Variants of a minibinder against bacterial demethylrebeccamycin-D-glucose O-methyltransferase

Target sequence: MRDHSAAIAGYWDAAAASFDEEPDHGLRADATRAAWAALLRSWLPAPPAEVLDAGCGTGSLSLLLAEDGHRVVGVDLSQKMIQRARAKFAAAQVEGRFLVGDAAVPPADGTSFDAVLCRHLIWTLPDPVAALREWVARLRPGGRLVLVEGRWGRSGEGSAPYADGAGGLPWQAGVGAADLAACVRPLVAGLRIEPLSDVQDLWGGAAVSDERYALIGEAGEIRG

Starting binder sequence: SEEDKRRLMELNRELIEAVAAGDKARAEEAIYQAIQIIKKNEGTFFRKMIFAVHYAWQRLQEQ

In silico complex, binder last:
Amino acid sequence: MRDHSAAIAGYWDAAAASFDEEPDHGLRADATRAAWAALLRSWLPAPPAEVLDAGCGTGSLSLLLAEDGHRVVGVDLSQKMIQRARAKFAAAQVEGRFLVGDAAVPPADGTSFDAVLCRHLIWTLPDPVAALREWVARLRPGGRLVLVEGRWGRSGEGSAPYADGAGGLPWQAGVGAADLAACVRPLVAGLRIEPLSDVQDLWGGAAVSDERYALIGEAGEIRG
Amino acid sequence: SEEDKRRLMELNRELIEAVAAGDKARAEEAIYQAIQIIKKNEGTFFRKMIFAVHYAWQRLQEQ
């Protein structure tokens, strides 16, 4: 049995260093950054709000939230991603709290949030439904769950994933909006889906051919 | 290619199973094979699969 640990670690060092080269990660183009900032404002309550960025990566969306006046807690399992997020905030001279940890099980310090944001993470989780329940449990009454997701692996009829209950779990190559909505609908008082594939500024001005969307859920106003 | 997409999805399933079983050597082999496929392919599917494999690797290090 070969020991691949060093090669794997070296690959991830390189991948982490280049993470922000993707247009929707680094937000380097003004049009792309402005498009994401506008969407976040439309999805989230007015600042100041307390927002959990679950799977925050290098903190690019967290930064937009903090610049709008929100109080941000970012969680990511990767220490290298968190280090880059902290450096980004320091360079921008804004405040934010970043934790290395499992975003599916956010800190148990009793903190409640006005919103939970999760972009492109939930399909990677071993138990996405448990994560959804946990995130909704952390919302204050009337709080918002914002899931930015996509379906990446669908191609031709012979390549379609197997369906296996509510949302085809475990998800192997992203998740379609209908499948995600089926998992979220029992947990929230209201839910809507906003297609994003055709909003080319989000993707660096590029046309994309896969399904991309935001799912916005609203927690109930009265705990019952 | 479509063949490489199919193989990568199969490797991701193997990776999920190996991590759940705590089989570190099996998981590392699946990760290494997945990386080789990802490196030779372009497009959104492969770029997104990087992060699934990455977070599985991170979970393995935590456990």
């Amino acid at each position: 049995m070969r020991d691949h640990s060093a090669a794997i670690a070296g690959y991830w060092d390189a991948a982490a260093a280049s993470f922000d080269e993707e247009p929707d990660h680094g937000l380097r183009a003004d049009a792309t950054r402005a498009a994401w900032a506008a969407l976040l404002r439309s999805w989230l309550p007015a600042p100041p709000a307390e927002v959990l960025d679950a799977g925050c990566g290098t903190g690019s969306l967290s930064l937009l939230l903090a610049e709008d006046g929100h109080r941000v807690v970012g969680v990511d399992l990767s220490q290298k991603m968190i280090q880059r997020a902290r450096a980004k905030f320091a360079a921008a001279q804004v405040e934010g709290r970043f934790l290395v940890g499992d975003a599916a099980v956010p800190p148990a310090d009793g903190t409640s949030f006005d919103a939970v944001l999760c972009r492109h993470l939930i399909w990677t989780l071993p138990d996405p439904v448990a994560a959804l329940r946990e995130w909704v449990a952390r919302l204050r009454p009337g709080g918002r769950l914002v899931l930015v997701e996509g379906r990446w692996g669908r191609s031709g009829e012979g390549s379609a994933p197997y369906a296996d209950g509510a949302g085809g779990l475990p998800w192997q190559a992203g998740v379609g909006a209908a499948d995600l909505a089926a998992c979220v609908r029992p947990l929230v008082a209201g839910l809507r889906i906003e297609p994003l594939s055709d909003v080319q500024d989000l993707w660096g001005g590029a046309a994309v051919s896969d399904e991309r969307y935001a799912l916005i859920g609203e927690a109930g106003e009265i705990r019952g | 290619s479509e063949e490489d997409k199919r193989r990568l999805m199969e490797l991701n399933r193997e990776l999920i199973e190996a991590v759940a079983a705590g089989d570190k050597a099996r998981a590392e082999e699946a990760i290494y094979q997945a990386i080789q496929i990802i490196k030779k392919n372009e497009g959104t599917f492969f770029r997104k699969m990087i992060f699934a494999v990455h977070y599985a690797w991170q979970r393995l290090q935590e456990q």

The structures and effects described here are all computed predictions, and none was tested at the bench.

1. The first step made E14Q + K48Y in the starting binder. Glu14 had no lasting contact with the target, while Lys48 hydrogen-bonded to target His120 and lay against Trp123 and Trp152. In the double mutant, predicted binding was preserved, and the start remained the working design. Gln14 found no partner either. Tyr48 hydrogen-bonded to target Asp24 and settled among His25, His120, Trp152 and Arg212, but binder Tyr55 lost its hydrogen bond to target Asp76. Gains and losses may simply have cancelled.

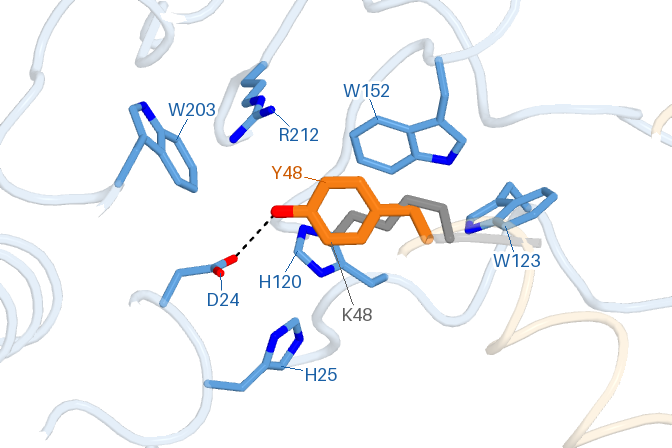
K48Y, with the old side chain in gray, the new one in orange, and target residues including Asp24, His120, Trp123 and Trp152 in blue. Dashes in these pictures mark polar contacts in a single prediction; a bond that most other predictions lack is treated as absent in the text.

2. R47E + Y55F altered the binder's third helix, where Arg47 formed a salt bridge with target Glu22, and Tyr55 hydrogen-bonded to target Asp76 while resting on Leu77 and Leu121. My reading of the prediction was that the pair weakened binding, and it was dropped. Glu47 now faced the like charge of target Glu22, and Phe55 only grazed target Leu77 and Thr124. Without a hydroxyl to tether it, the ring probably sat more loosely, though that cost could not be separated from any due to the charge reversal.

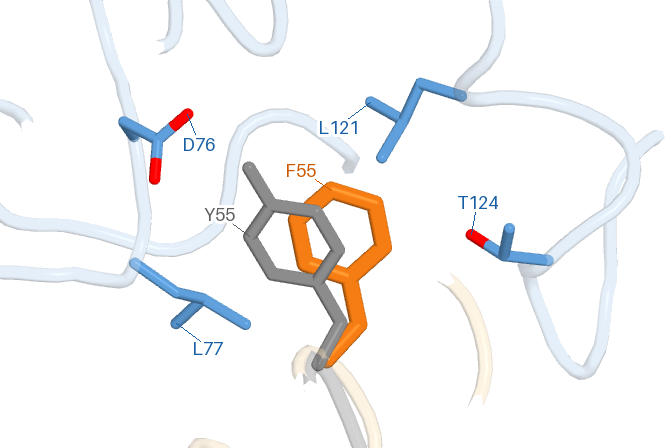
Y55F beside target Asp76, Leu77, Leu121 and Thr124.

3. A25E replaced a second-helix alanine that lay against target Met1. Relative to the working design, it seemed to leave modelled complex formation unaffected, and it was not kept. The glutamate only brushed that methionine, suggesting that this contact at the tip of the target chain mattered little.

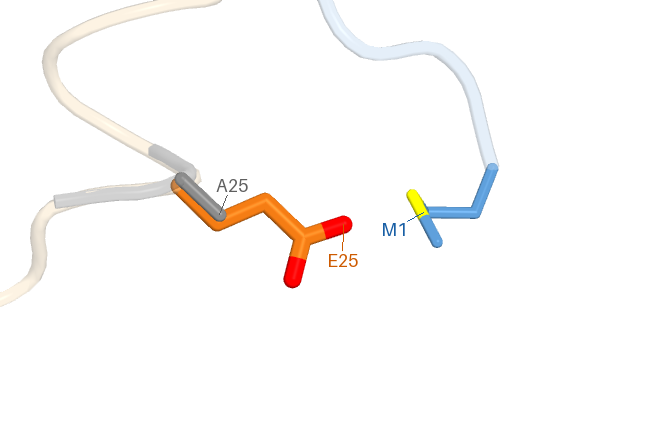
A25E beside target Met1.

4. K48Y was made alone, replacing the lysine that touched target His120, Trp123 and Trp152. Per the model, binding moved neither up nor down, so the lysine stayed. Tyr48 hydrogen-bonded to target Asp24 and Arg212, but binder Thr44 let go of target Trp152 and Arg212, and binder Tyr55 again lost its bond to target Asp76. The bulky ring apparently made its contacts at the expense of others.

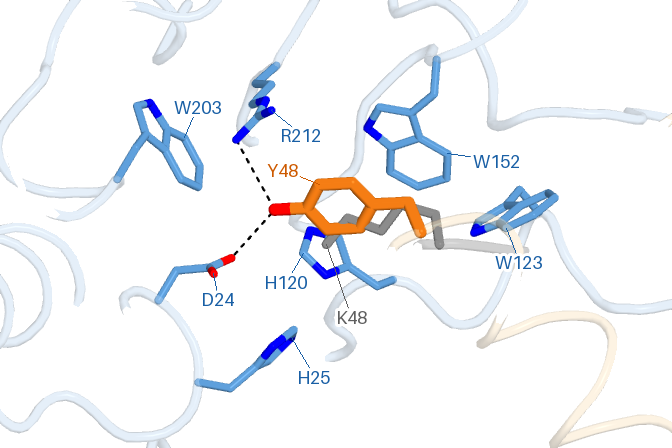
K48Y among target Asp24, His120, Trp152 and Arg212.

5. Y32T + Q33M changed a tyrosine that leaned on target His4 and a glutamine with no regular partner. With these substitutions, the predicted association seemed to hold, and neither was carried forward. Thr32 stayed against target His4 and added a hydrogen bond to it, while Met33 remained unengaged. A small polar side chain appeared sufficient beside that histidine.

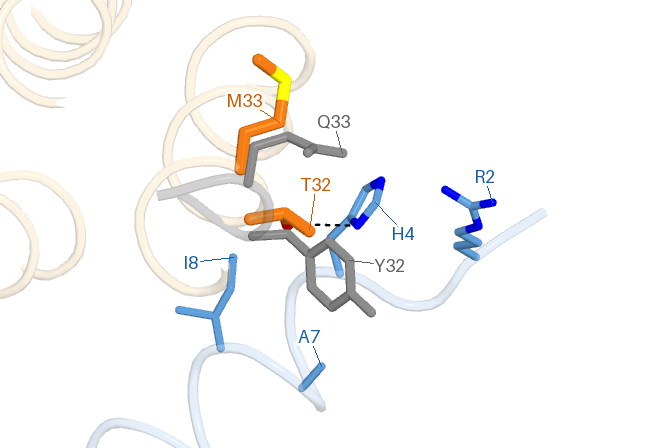
Y32T + Q33M with target Arg2, His4, Ala7 and Ile8.

6. The next step was E28L + W57Y. Binder Glu28 hydrogen-bonded to target Ser5 and touched Ile8, close to the like-charged Asp3, and binder Trp57 lay on target Ile8 and Trp12. This mutant's computed binding was about the same, and the working design stood. Leu28 kept the contact with target Ile8, and Tyr57 still covered target Ile8 and Trp12, so the nonpolar packing was probably largely conserved.

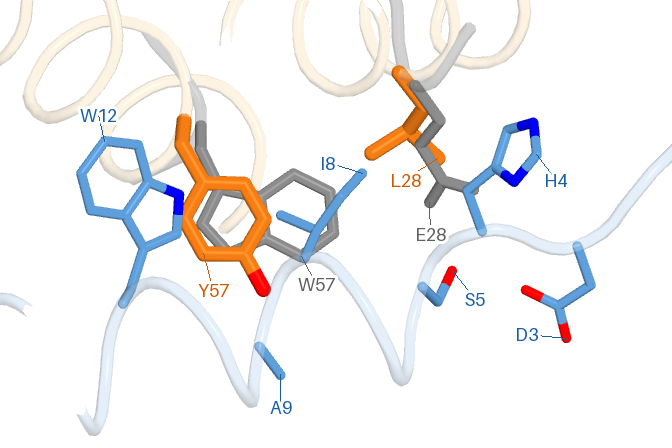
E28L + W57Y with target Asp3, Ser5, Ile8 and Trp12.

7. I16N changed a first-helix isoleucine that had no persistent contact with the target. My guess, going by the model, was that it strengthened binding, and this variant became the working design. Asn16 rested on Leu169 in a target loop, and binder Met9 reached target Glu157, while binder Ile50 and Arg59 eased off target Trp12 and Leu77, respectively. The polar side chain may have let the first helix sit better against the target's loops, although the contacts offered only a partial explanation.

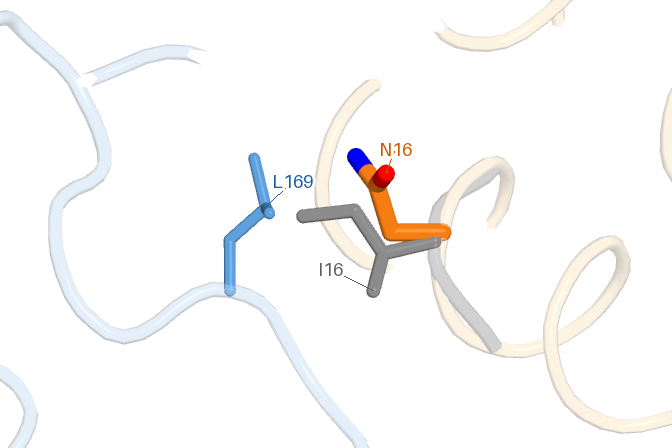
I16N beside target Leu169.

8. E28T + H54M replaced the glutamate by target Ser5 and Ile8 and a histidine lying on target Trp12. Compared with the working design, the pair seemed to make no difference to predicted complex formation and was set aside. Thr28 only skimmed target His4, Ser5 and Ile8, whereas Met54 touched both target Trp12 and Met81. That added reach may have been offset by looser packing elsewhere, including the loss of binder Asn16's contact with target Leu169.

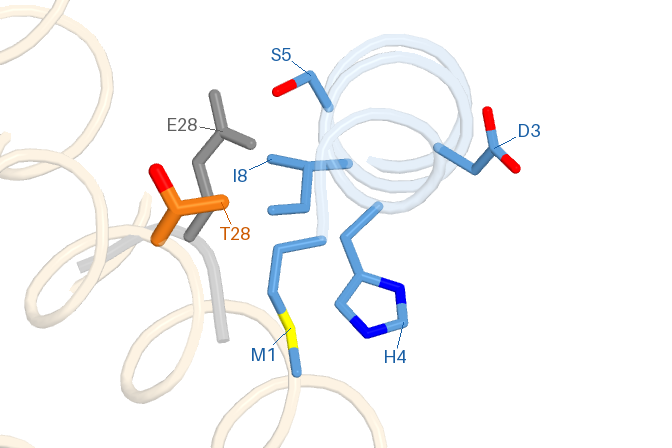
E28T near target His4, Ser5 and Ile8.

9. K48Y was now made with Asn16 in the binder, the lysine still engaging target His120, Trp123 and Trp152. Per the model, binding moved downward from the working design, and the lysine was retained. Tyr48 made the same contacts as in step 4, but binder Asn16 left target Leu169 and binder Met9 shifted off target Glu157. The tyrosine plausibly undid what I16N had brought, which would explain why it had been harmless earlier.

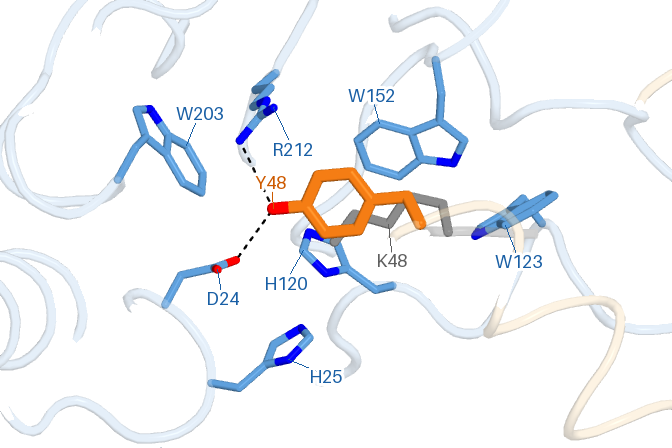
K48Y with target Asp24, His120, Trp123, Trp152 and Arg212.

10. I50K + E62A changed two marginal residues: Ile50 now only grazed target Tyr11 and Trp12, and Glu62 scarcely reached target Leu77. With this pair, the modelled association seemed to improve, and both joined the working design. Lys50 lay against target Tyr11 and Trp12, Ala62 had no stable contact, and binder Trp57 and Gln58 gained packing on target Ala9 and Ser78, respectively. Lysine's long chain and positive tip suit aromatic faces, which may have helped, but removing the glutamate could also have contributed.

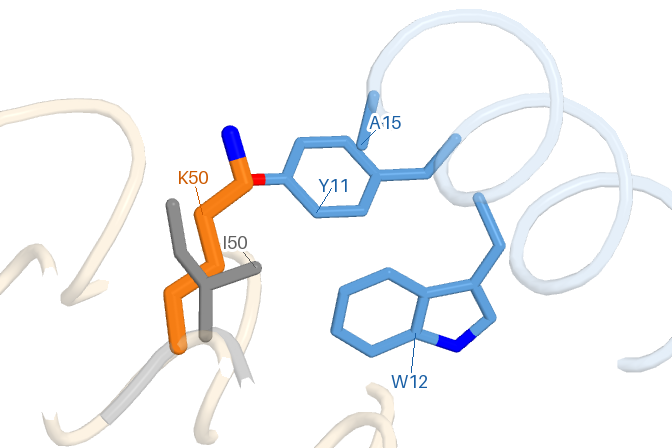
I50K beside target Tyr11, Trp12 and Ala15.

11. I35R + R47Y replaced the isoleucine nestled among target Ile8, Tyr11 and Trp12, and the arginine paired with target Glu22. In this mutant, predicted binding was greatly diminished, and the pair was discarded. The binder adopted a different pose, with Arg35 disengaged and Tyr47 just brushing target Trp12, Phe19 and His25. I suspect the hydrophobic patch could not accommodate a long, charged side chain, though the salt bridge disappeared in the same step.

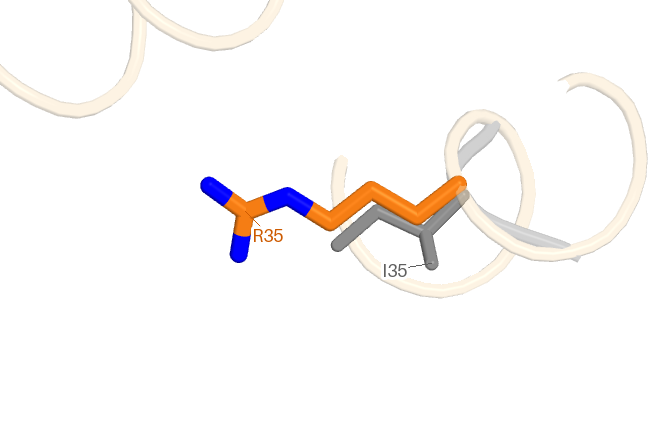
I35R, with the old binder superimposed on the new pose and no target residue near enough to draw.

12. E17H changed a first-helix glutamate with no steady partner on the target. I took the prediction to mean that binding was unchanged, and Glu17 stayed. His17 hydrogen-bonded to the backbone of target Ala166, while binder Trp57 slipped off target Ala9. A peripheral hydrogen bond competes with water and probably added little.

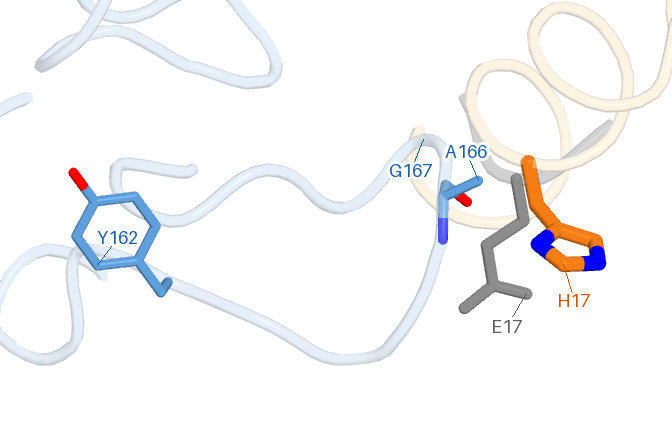
E17H near target Tyr162, Ala166 and Gly167.

13. E17I put a nonpolar residue at the same unengaged position. Relative to the working design, it seemed neither to favor nor to disfavor the modelled complex, and it was not adopted. Ile17 lay against target Gly167. Since polar and nonpolar contacts fared alike, this stretch of target loop apparently had little to offer.

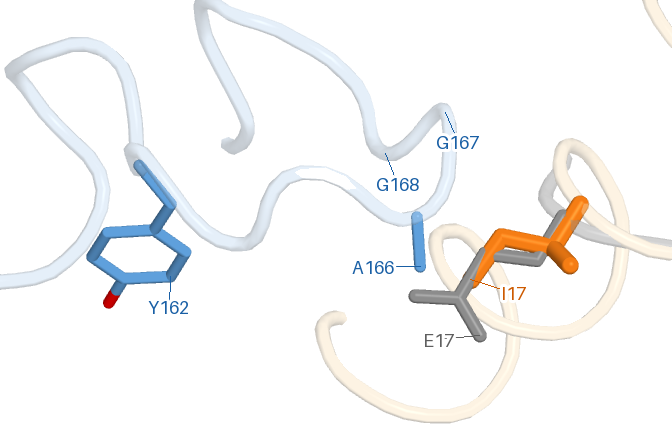
E17I near target Tyr162, Ala166, Gly167 and Gly168.

14. E28I + F51M replaced the glutamate that bonded to target Ser5 and touched Ile8, and a phenylalanine lying on target Phe19 and His25. According to the model, binding moved upward, and both substitutions entered the working design. Ile28 rested on target His4, and Met51 kept target Phe19. Binder Arg47, Tyr55 and Trp57 also gained packing on target Glu22, Asp76 and Ser5, respectively. A flexible methionine may have let the third helix settle closer. Removing Glu28 had brought no gain in steps 6 and 8, so loss of the charge seemed an incomplete explanation, but neither substitution was tried alone.

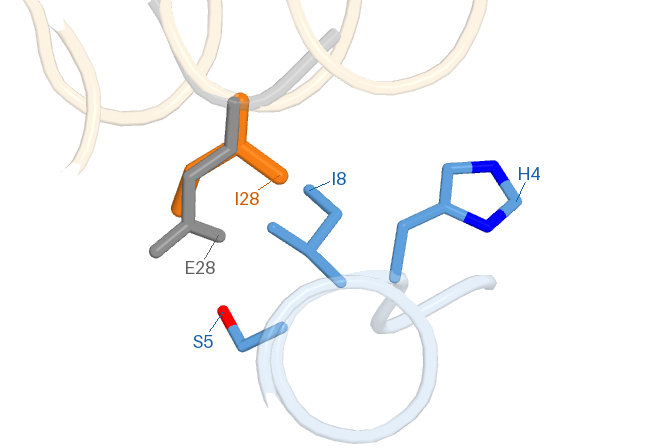
E28I beside target His4, Ser5 and Ile8.

15. N12S + R59E changed an asparagine that lightly touched target Leu169 and Gln172, and an arginine that lay across target Leu77 and Pro126 and hydrogen-bonded to the Thr124 backbone. With this pair, the predicted association seemed to deteriorate sharply, and the working design was kept. The binder could not be placed reliably, so no new contacts could be read. Glutamate cannot donate arginine's hydrogen bond or match its reach, which was a plausible cause, although a role for Ser12 in the binder could not be excluded.

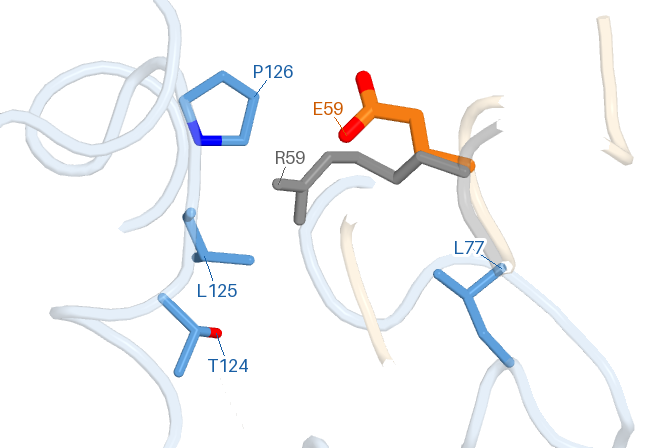
R59E with target Leu77, Thr124, Leu125 and Pro126.

16. R47D + H54N replaced the arginine salt-bridged to target Glu22 and the histidine on target Trp12. The mutant's expected binding was preserved, and it was not carried forward. Asn54 stayed on target Trp12, while Asp47 sat near the like charge of target Glu22. Some neighboring contacts lapsed too, including binder Arg59's bond to target Thr124, so the contacts did not explain this tolerance well. The salt bridge appeared dispensable, hinting that the substitutions at binder positions 55 and 35 had mattered more in steps 2 and 11.

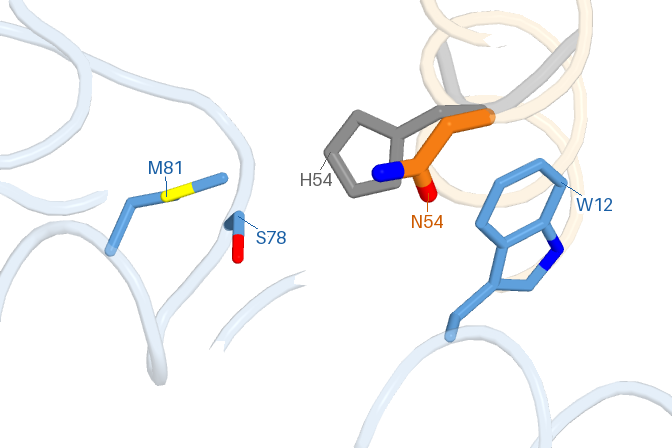
H54N near target Trp12, Ser78 and Met81.

17. M51R + R59V changed the methionine on target Phe19 and the arginine engaging target Leu77, Thr124 and Pro126. My guess from the model was that the pair weakened binding, and it was dropped. Arg51 still lay on target Phe19, but Val59 hardly reached target Leu77, and binder Tyr55 lost its hydrogen bond to target Asp76. Valine was probably too short to stand in for arginine, and a charge at the formerly nonpolar position 51 may have added to the cost.

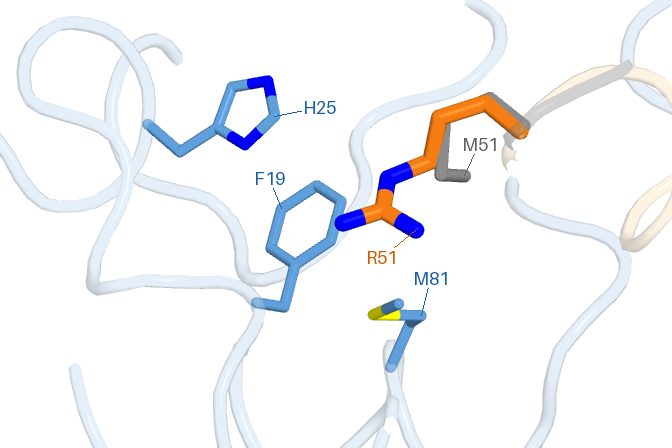
M51R near target Phe19, His25 and Met81.

The best design overall was the one from step 14, carrying I16N + E28I + I50K + F51M + E62A. It was predicted to bind far better than the start, and its interface was modelled with confidence.

Final binder sequence: SEEDKRRLMELNRELNEAVAAGDKARAIEAIYQAIQIIKKNEGTFFRKMKMAVHYAWQRLQAQ

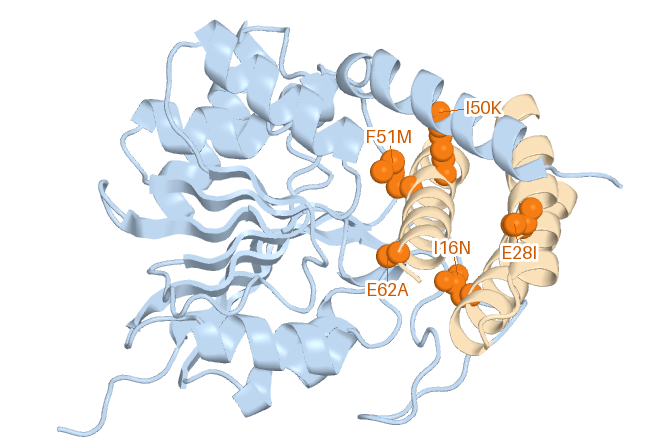
The whole final complex, with the target in pale blue, the binder in pale orange and the side chains that differ from the start as orange spheres.

The predictions favored an interface carried by the binder's third helix, with support from the second. The target's Ile8, Tyr11 and Trp12 were best covered by nonpolar and aromatic side chains, namely binder Ile31, Ile35, Val53 and Trp57, with Lys39 and Lys50 lying against the rings. Toward the target's loops, the favored arrangement had binder Lys48 against target His120, Trp123 and Trp152, flanked by binder Thr44, Phe45, Met49 and Ala52. It also kept a tyrosine at binder position 55, able to bond to target Asp76, and a long arginine at 59 across target Leu77 and Pro126. Asparagine at binder position 16 was the only gain isolated by a single substitution. Lys50 with Ala62, and the nonpolar Ile28 with Met51, were favored as pairs.

Binder positions 14, 17, 25, 32, 33 and 54 tolerated what was tried, and position 47 could do without its salt bridge in one variant. The predictions argued against tyrosine at 48 once Asn16 was present. On the less direct evidence of paired substitutions, they also argued against arginine at 35 or 51, removing the hydroxyl at 55, and an acidic or short side chain at 59.